The target is a peptidase A2 domain-containing protein from Candidatus Daviesbacteria.

Target sequence: MSVKFPYRKINLQNPFSSKQFILRPIIPLSIKYKDKALRFEALIDSGADFSIFPTEIARKLGIILKNSDHIVFAGAGGNIINGRKAEVFLEIGLRKIQAMVVFAPVENGILGQYGFFDLCKINFNLKNKIIEVEFV

Starting binder: MSEYDRLFLQAKDVIRKVREAGGKNSPKYKALLKEAEALVEKVLALPDYNEFVRAEKEILQEAIKELQ

Predicted starting complex, target first:
């Protein structure tokens, strides 16, 4: 079963060419923990080892982030991520998946290799501006 | 959390409950499906605030069609 999302438009500020934009593979999702849920967005990023969300999301969901859950790893582009892991449910379209994700002091969500790409096939169709996610 | 987000999450939760309620002939399935249809109708009545909302409305509509 597959689900389709549009690419997210990101406006560019350029002194020589205003009103330009790029399309990024950012999709909407729900992050769920026990009886709480939050709506968020995440970049689909094959260069990230793990899915990463802002620590504030964990706080709002009532997730207790323990020092024993501390993890350091490389993110997209080789940046070092210093965060804490936790198990949550991610809901993408109508598909609810259990995933180990990392909460870190970042502003944006990322969907990475383990806990997302290892559960689906993804078609990036930029020409038609559609992302298709097929859970296997 | 916006009214759209709240209704959308509610609709998805009830759709999940319909899928878990057994066969389409069961009274529980039929009652939950009516609840899901009402919630989806409320979601569809809200404006298309952006392209994500439009895509998510289509997801709900297809899910309702499959459950009927």
């Amino acid at each position: 079963m597959s689900v389709k999302f549009p690419y997210r438009k990101i406006n560019l500020q350029n002194p020589f060419s205003s009103k330009q934009f790029i399309l990024r593979p950012i999709i909407p999702l729900s992050i769920k923990y026990k009886d709480k849920a939050l709506r968020f967005e995440a970049l689909i990023d094959s260069g990230a080892d793990f899915s990463i969300f802002p620590t504030e999301i964990a706080r709002k969901l009532g997730i207790i982030l323990k020092n024993s859950d501390h993890i350091v790893f490389a993110g997209a582009g080789g940046n070092i991520i210093n965060g804490r892991k936790a198990e949550v449910f991610l809901e993408i379209g109508l598909r609810k998946i259990q995933a180990m994700v990392v909460f870190a002091p970042v502003e944006n969500g990322i969907l990475g290799q383990y806990g997302f790409f290892d559960l689906c096939k993804i078609n990036f169709n930029l020409k038609n501006k559609i992302i298709e996610v097929e859970f296997v | 959390m916006s009214e759209y987000d709240r209704l959308f999450l509610q609709a998805k939760d009830v759709i999940r409950k319909v899928r878990e309620a057994g066969g389409k002939n069961s009274p529980k399935y039929k009652a939950l499906l009516k609840e899901a249809e009402a919630l989806v109708e409320k979601v569809l009545a809200l404006p298309d605030y952006n392209e994500f909302v439009r895509a998510e409305k289509e997801i709900l509509q297809e899910a309702i069609k499959e459950l009927q």

Every structure and outcome here is computed rather than measured, so real binding may differ.

## Mutant 1: A55Q and E66I

Relative to the starting design, A55Q with E66I makes a much poorer predicted binder. Both sit on the binder's helix 3, where A55 rests against target P6 and E66 has no lasting contact. The mutant cannot be placed reliably on the target. Glutamine may crowd the proline, though the two changes can't be separated.

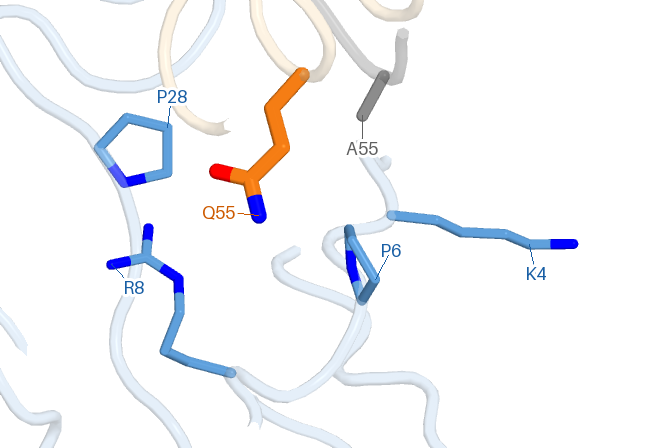
A55Q near target K4, P6, R8 and P28, with the old side chain gray, the new one orange and target residues blue. The close-ups each come from a single predicted structure, whose polar contacts are dashed; the text counts only contacts that most of the models share.

## Mutant 2: K12H and F52E

Judged against the running best, still the starting design, the K12H/F52E mutant's predicted hold is far looser. Binder K12, on helix 1, pairs with target E91 and hydrogen-bonds to the G93 backbone. F52, on helix 3, nestles among target P6, R8, I26, I27, P28 and E41. No convincing complex emerges, plausibly because a carboxylate is costly to bury in that largely nonpolar patch.

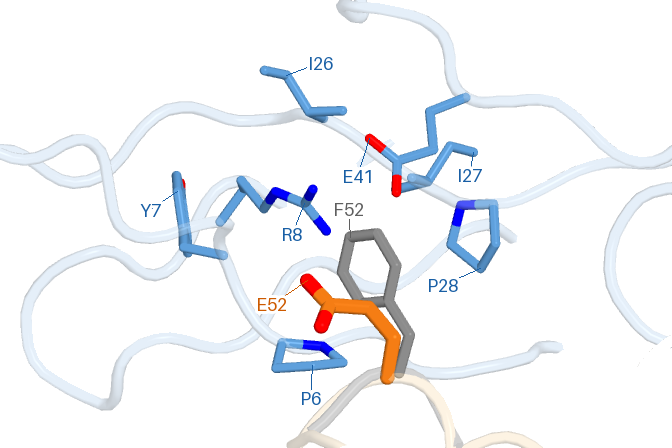
F52E, laid onto the earlier design's pose, among target P6, R8, I26, I27, P28 and E41.

## Mutant 3: F52V and A55E

Predicted binding with F52V and A55E worsens sharply, and the binder's position becomes uncertain. Both original side chains lean on target P6. Valine is greasy but probably too short to cover what the ring covers, while glutamate brings a charge up against the proline.

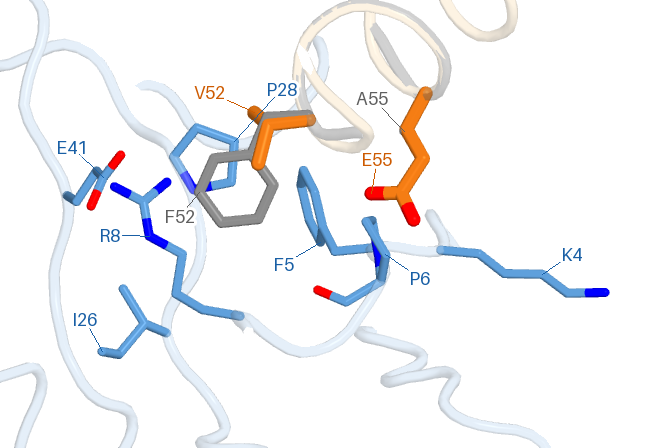
F52V and A55E, laid onto the earlier design's pose, near target P6, R8, I26 and P28.

## Mutant 4: D5E and R19M

With D5E and R19M in place on helix 1, predicted binding falls steeply. Binder D5 forms a salt bridge with target R39, and R19 only grazes target L94. The mutant finds no dependable pose. Glutamate keeps the charge, so its extra length may matter, but the contacts don't really explain so large a loss.

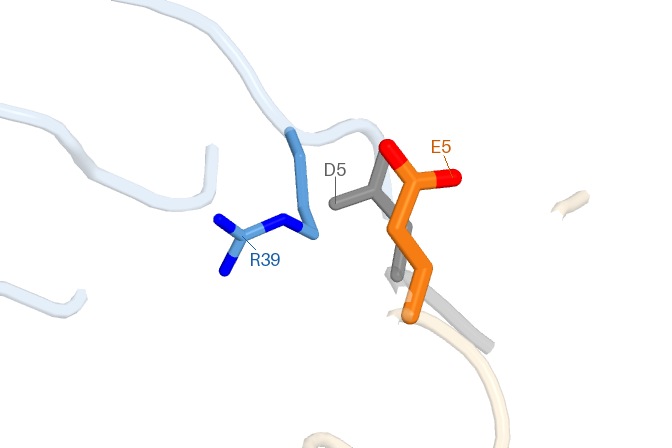
D5E beside target R39.

## Mutant 5: F8Y and R16F

If I had to sum up the prediction for F8Y with R16F, it'd be much better. On helix 1, Y8 lies against target R39 just as F8 does. R16 sits near the like charge of target K96, whereas F16 settles onto target E91 and L94. Binder I15 also reaches L94, and D13 pairs with target K32, though it nears E91 too. I suspect that trading repulsion for nonpolar contact helps. Both changes enter the running best.

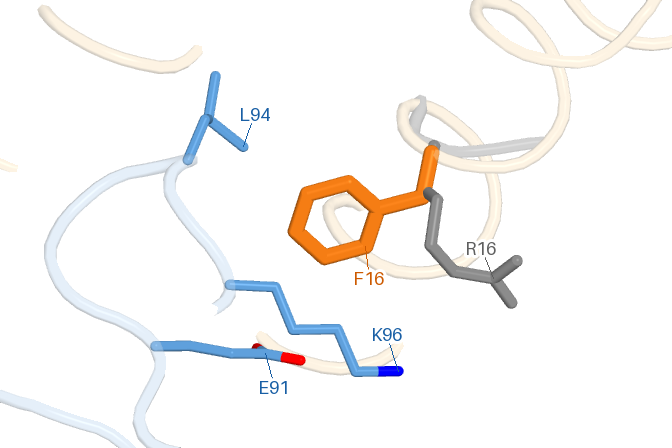
R16F with target E91, L94 and K96.

## Mutant 6: F52Y and E56F

So here's the deal with F52Y and E56F: the mutant is predicted to bind far worse, with no trustworthy placement. Binder E56, on helix 3, lies against target P28 and forms a salt bridge with R39, which phenylalanine cannot do. Tyrosine's hydroxyl might also crowd the patch around target I27, but this pair doesn't test that alone.

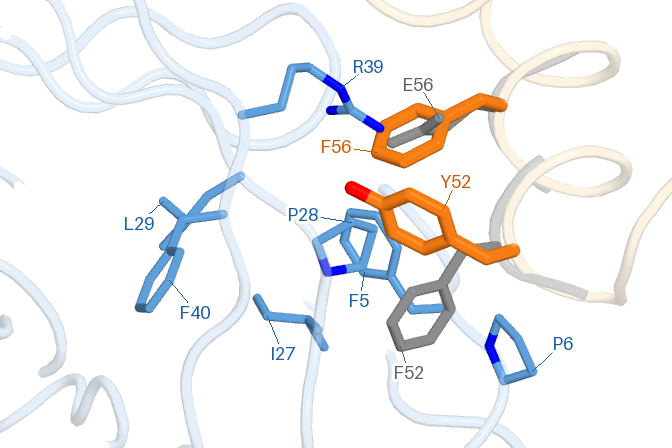
F52Y and E56F, laid onto the earlier design's pose, near target P6, I27, P28 and R39.

## Mutant 7: Y8E and E56Y

Relative to the running best, Y8E with E56Y makes a much poorer predicted binder, and the pose is unresolved. Both original residues touch target R39, and the changes exchange a ring and an acid between the helices. The arginine seems to need each in its own place.

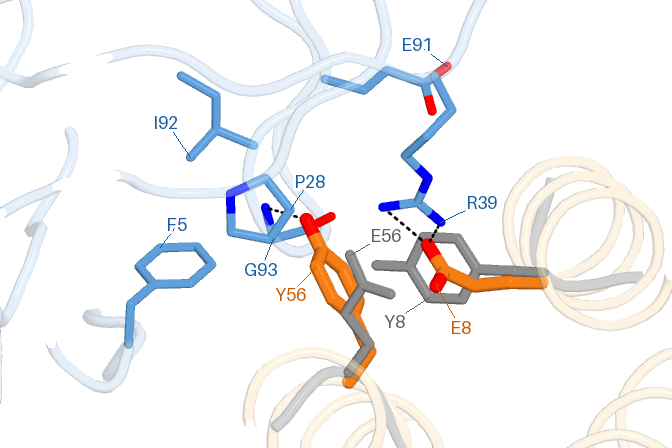
E56Y and Y8E near target P28, R39, E91 and G93.

## Mutant 8: Y4S and I59Y

Judged against the running best, the Y4S/I59Y mutant's modelled hold is far looser. Serine gives up Y4's faint touch on target R39. On helix 3, I59 fits among target V3, F5, G93 and L94; tyrosine keeps the others but loses F5. Binder K12 also loses a hydrogen bond to target S30. The ring may be too bulky for this spot.

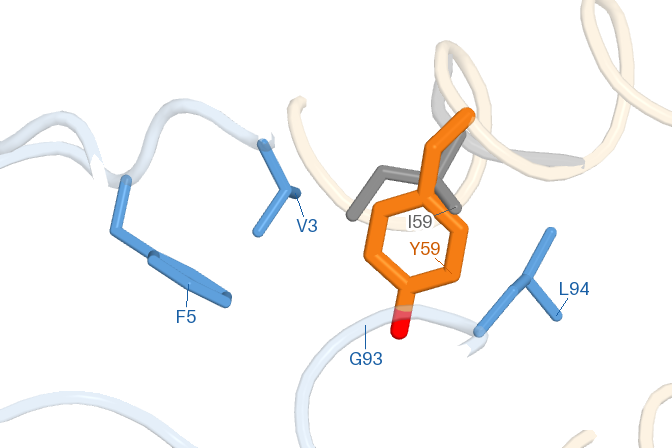
I59Y among target V3, F5, G93 and L94.

## Mutant 9: D5Q and Y8W

Predicted binding with D5Q and Y8W worsens. Both new residues still touch target R39, but Q5 offers a neutral hydrogen bond in place of the salt bridge. Binder K12 loses its hydrogen bonds to target S30 and G93 and approaches the like charge of K32. The weaker pairing, or a nudge from the larger ring, could be responsible.

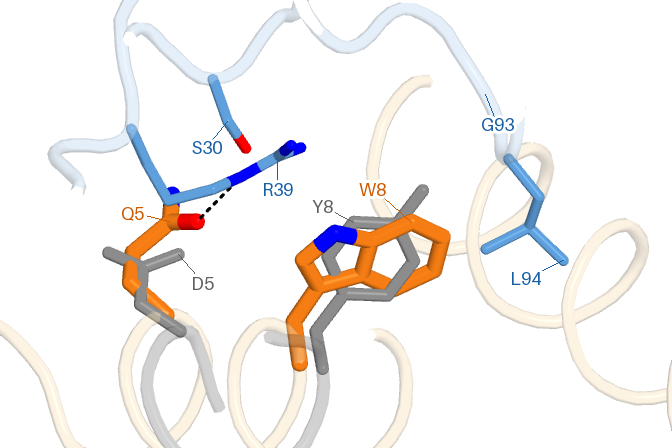
Y8W and D5Q near target S30, R39, G93 and L94.

## Mutant 10: E51L and E56K

With E51L and E56K in place, predicted binding falls a long way, and no clear docking arrangement remains. Binder E51, on helix 3, normally rests on target P6. The likelier culprit is lysine at 56, which puts a positive charge where the glutamate pairs with target R39.

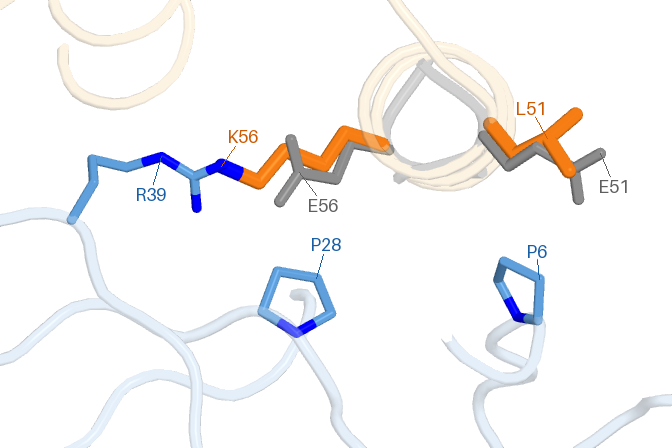
E51L and E56K, laid onto the earlier design's pose, near target P6, P28 and R39.

## Mutant 11: E62K and A63G

If I had to sum up the prediction for E62K with A63G in a word, it'd be better. Both lie late in helix 3. K62 brushes target S2, where E62 has no persistent partner, and G63 skims target L94 as the alanine does. These slight contacts don't explain the gain. Both changes are carried forward.

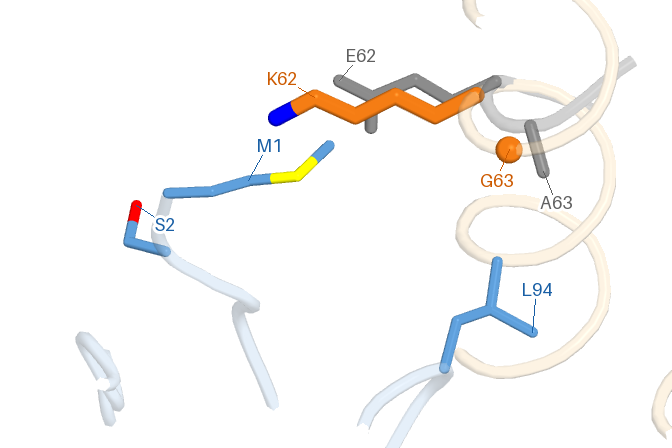
A63G and E62K near target M1, S2 and L94.

## Mutant 12: D13H and I59V

So here's the deal with D13H and I59V: predicted binding is about the same, and neither is kept. Histidine gives up the salt bridge to target K32 but also relieves the repulsion from E91. Valine keeps target G93 and L94 while losing V3 and F5. Binder Y4 and L9 gain contact with target R39 and L38, respectively, so gains and losses may cancel.

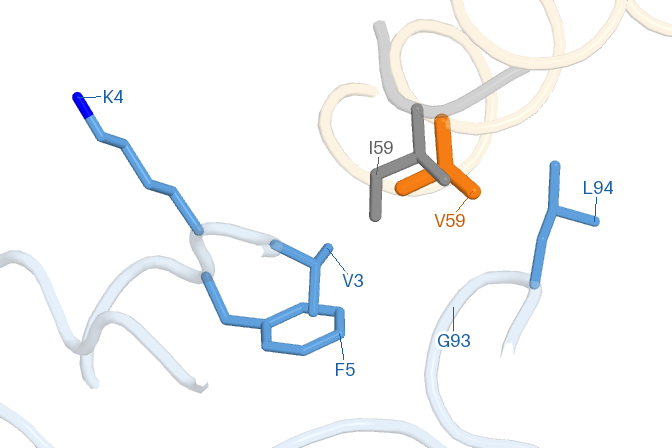
I59V near target V3, F5, G93 and L94.

## Mutant 13: K12S and F52H

Relative to the running best, K12S with F52H makes a better predicted binder. H52 keeps the phenylalanine's contacts, apart from target E41, and adds hydrogen bonds to the backbone of target P6 and I26. The small S12 gives up lysine's salt bridge and hydrogen bonds, but binder Y8 now hydrogen-bonds to target E91. A ring that satisfies backbone groups and a better-placed tyrosine could each contribute. Both changes join the running best.

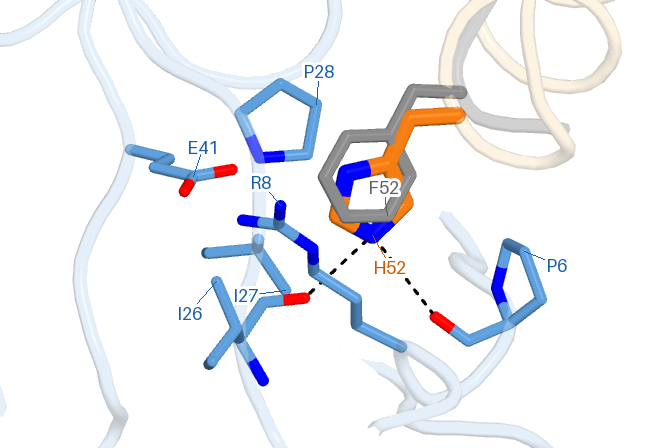
F52H among target P6, R8, I26, I27, P28 and E41.

## Mutant 14: E56Q and L60I

Judged against the running best, the E56Q/L60I mutant's predicted hold is looser. On helix 3, I60 touches target L94 just as the leucine does. Q56 still rests on target P28 but loses the salt bridge to R39, and the bridges from binder D5 and D13 go too. Since glutamine nearly matches glutamate in shape, the charge probably matters.

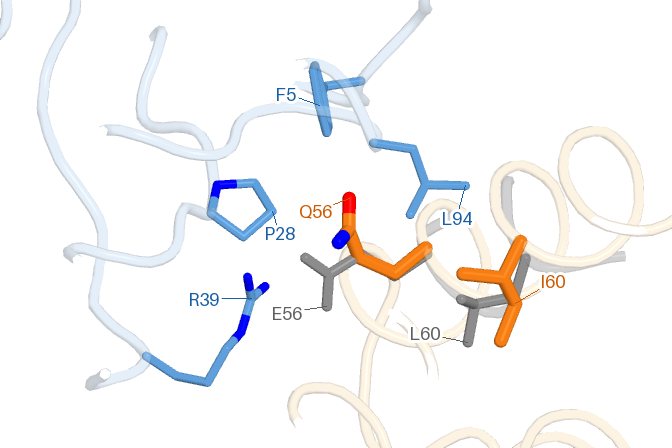
E56Q and L60I near target F5, P28, R39 and L94.

## Mutant 15: L9F and G63I

Predicted binding with L9F and G63I worsens. On helix 1, F9 adds target S30 and L38 to the leucine's contacts with A37 and R39, while I63 presses more fully on target L94. Yet binder H52 loses touch with target P6 and R8, including its hydrogen bond to P6. The added bulk may tilt the binder away from a more valuable contact.

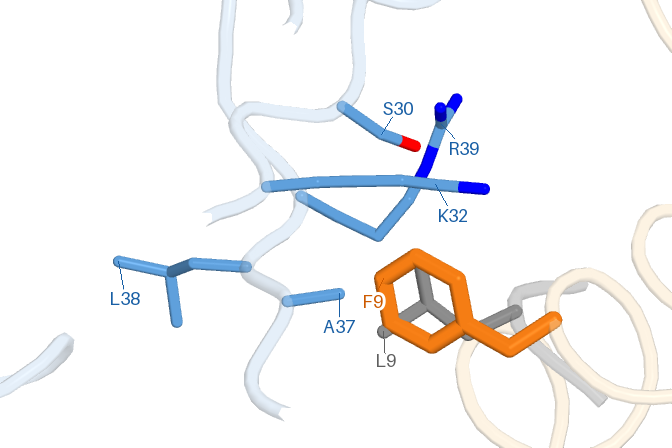
L9F near target S30, K32, A37, L38 and R39.

## Mutant 16: H52T and E56A

With H52T and E56A in place, predicted binding falls heavily. T52 retains only target P28, and A56 has no lasting contact. Binder D5 also loses its salt bridge to target R39, and Y8 lets go of E91. Shortening both helix 3 side chains seems to unsettle helix 1 as well.

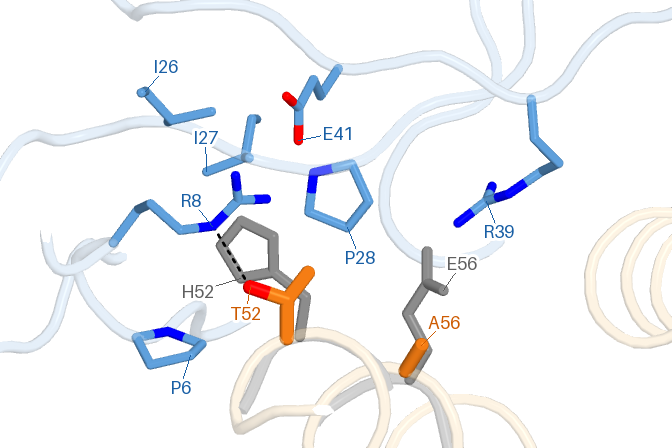
H52T and E56A near target P6, I26, P28 and R39.

## What the target wants

The best design overall is mutant 13, carrying F8Y, K12S, R16F, F52H, E62K and A63G. It is predicted to bind far better than the start, with a confidently modelled interface.

Final binder: MSEYDRLYLQASDVIFKVREAGGKNSPKYKALLKEAEALVEKVLALPDYNEHVRAEKEILQKGIKELQ

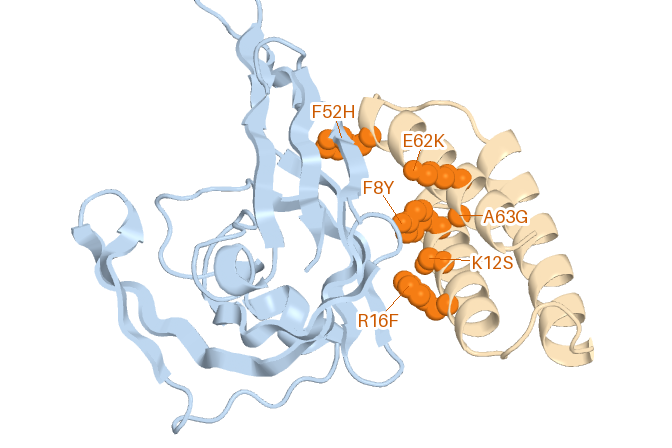
The final complex, with the target pale blue, the binder pale orange and the side chains that differ from the start as orange spheres.

Every mutant carries two changes, so individual preferences are inferences. The predictions favor a compact ring at binder position 52, over the target's strand residues P6, I26, I27 and P28; the best design uses histidine, which also bonds to their backbone. They favor acids at binder 5 and 56 to pair with target R39. Every mutant replacing D5 or E56 fares worse, even with glutamate at 5.

On helix 1, the predictions favor tyrosine at 8, reaching target R39 and E91, alongside a small residue at 12. Around the target's G93–L94 loop, they favor nonpolar cover from binder I15, F16, I59 and L60, with valine tolerated at 59.

They argue against short or acidic side chains at binder 52, a positive charge facing target R39 or K96, and extra bulk at binder 9, 59 or 63.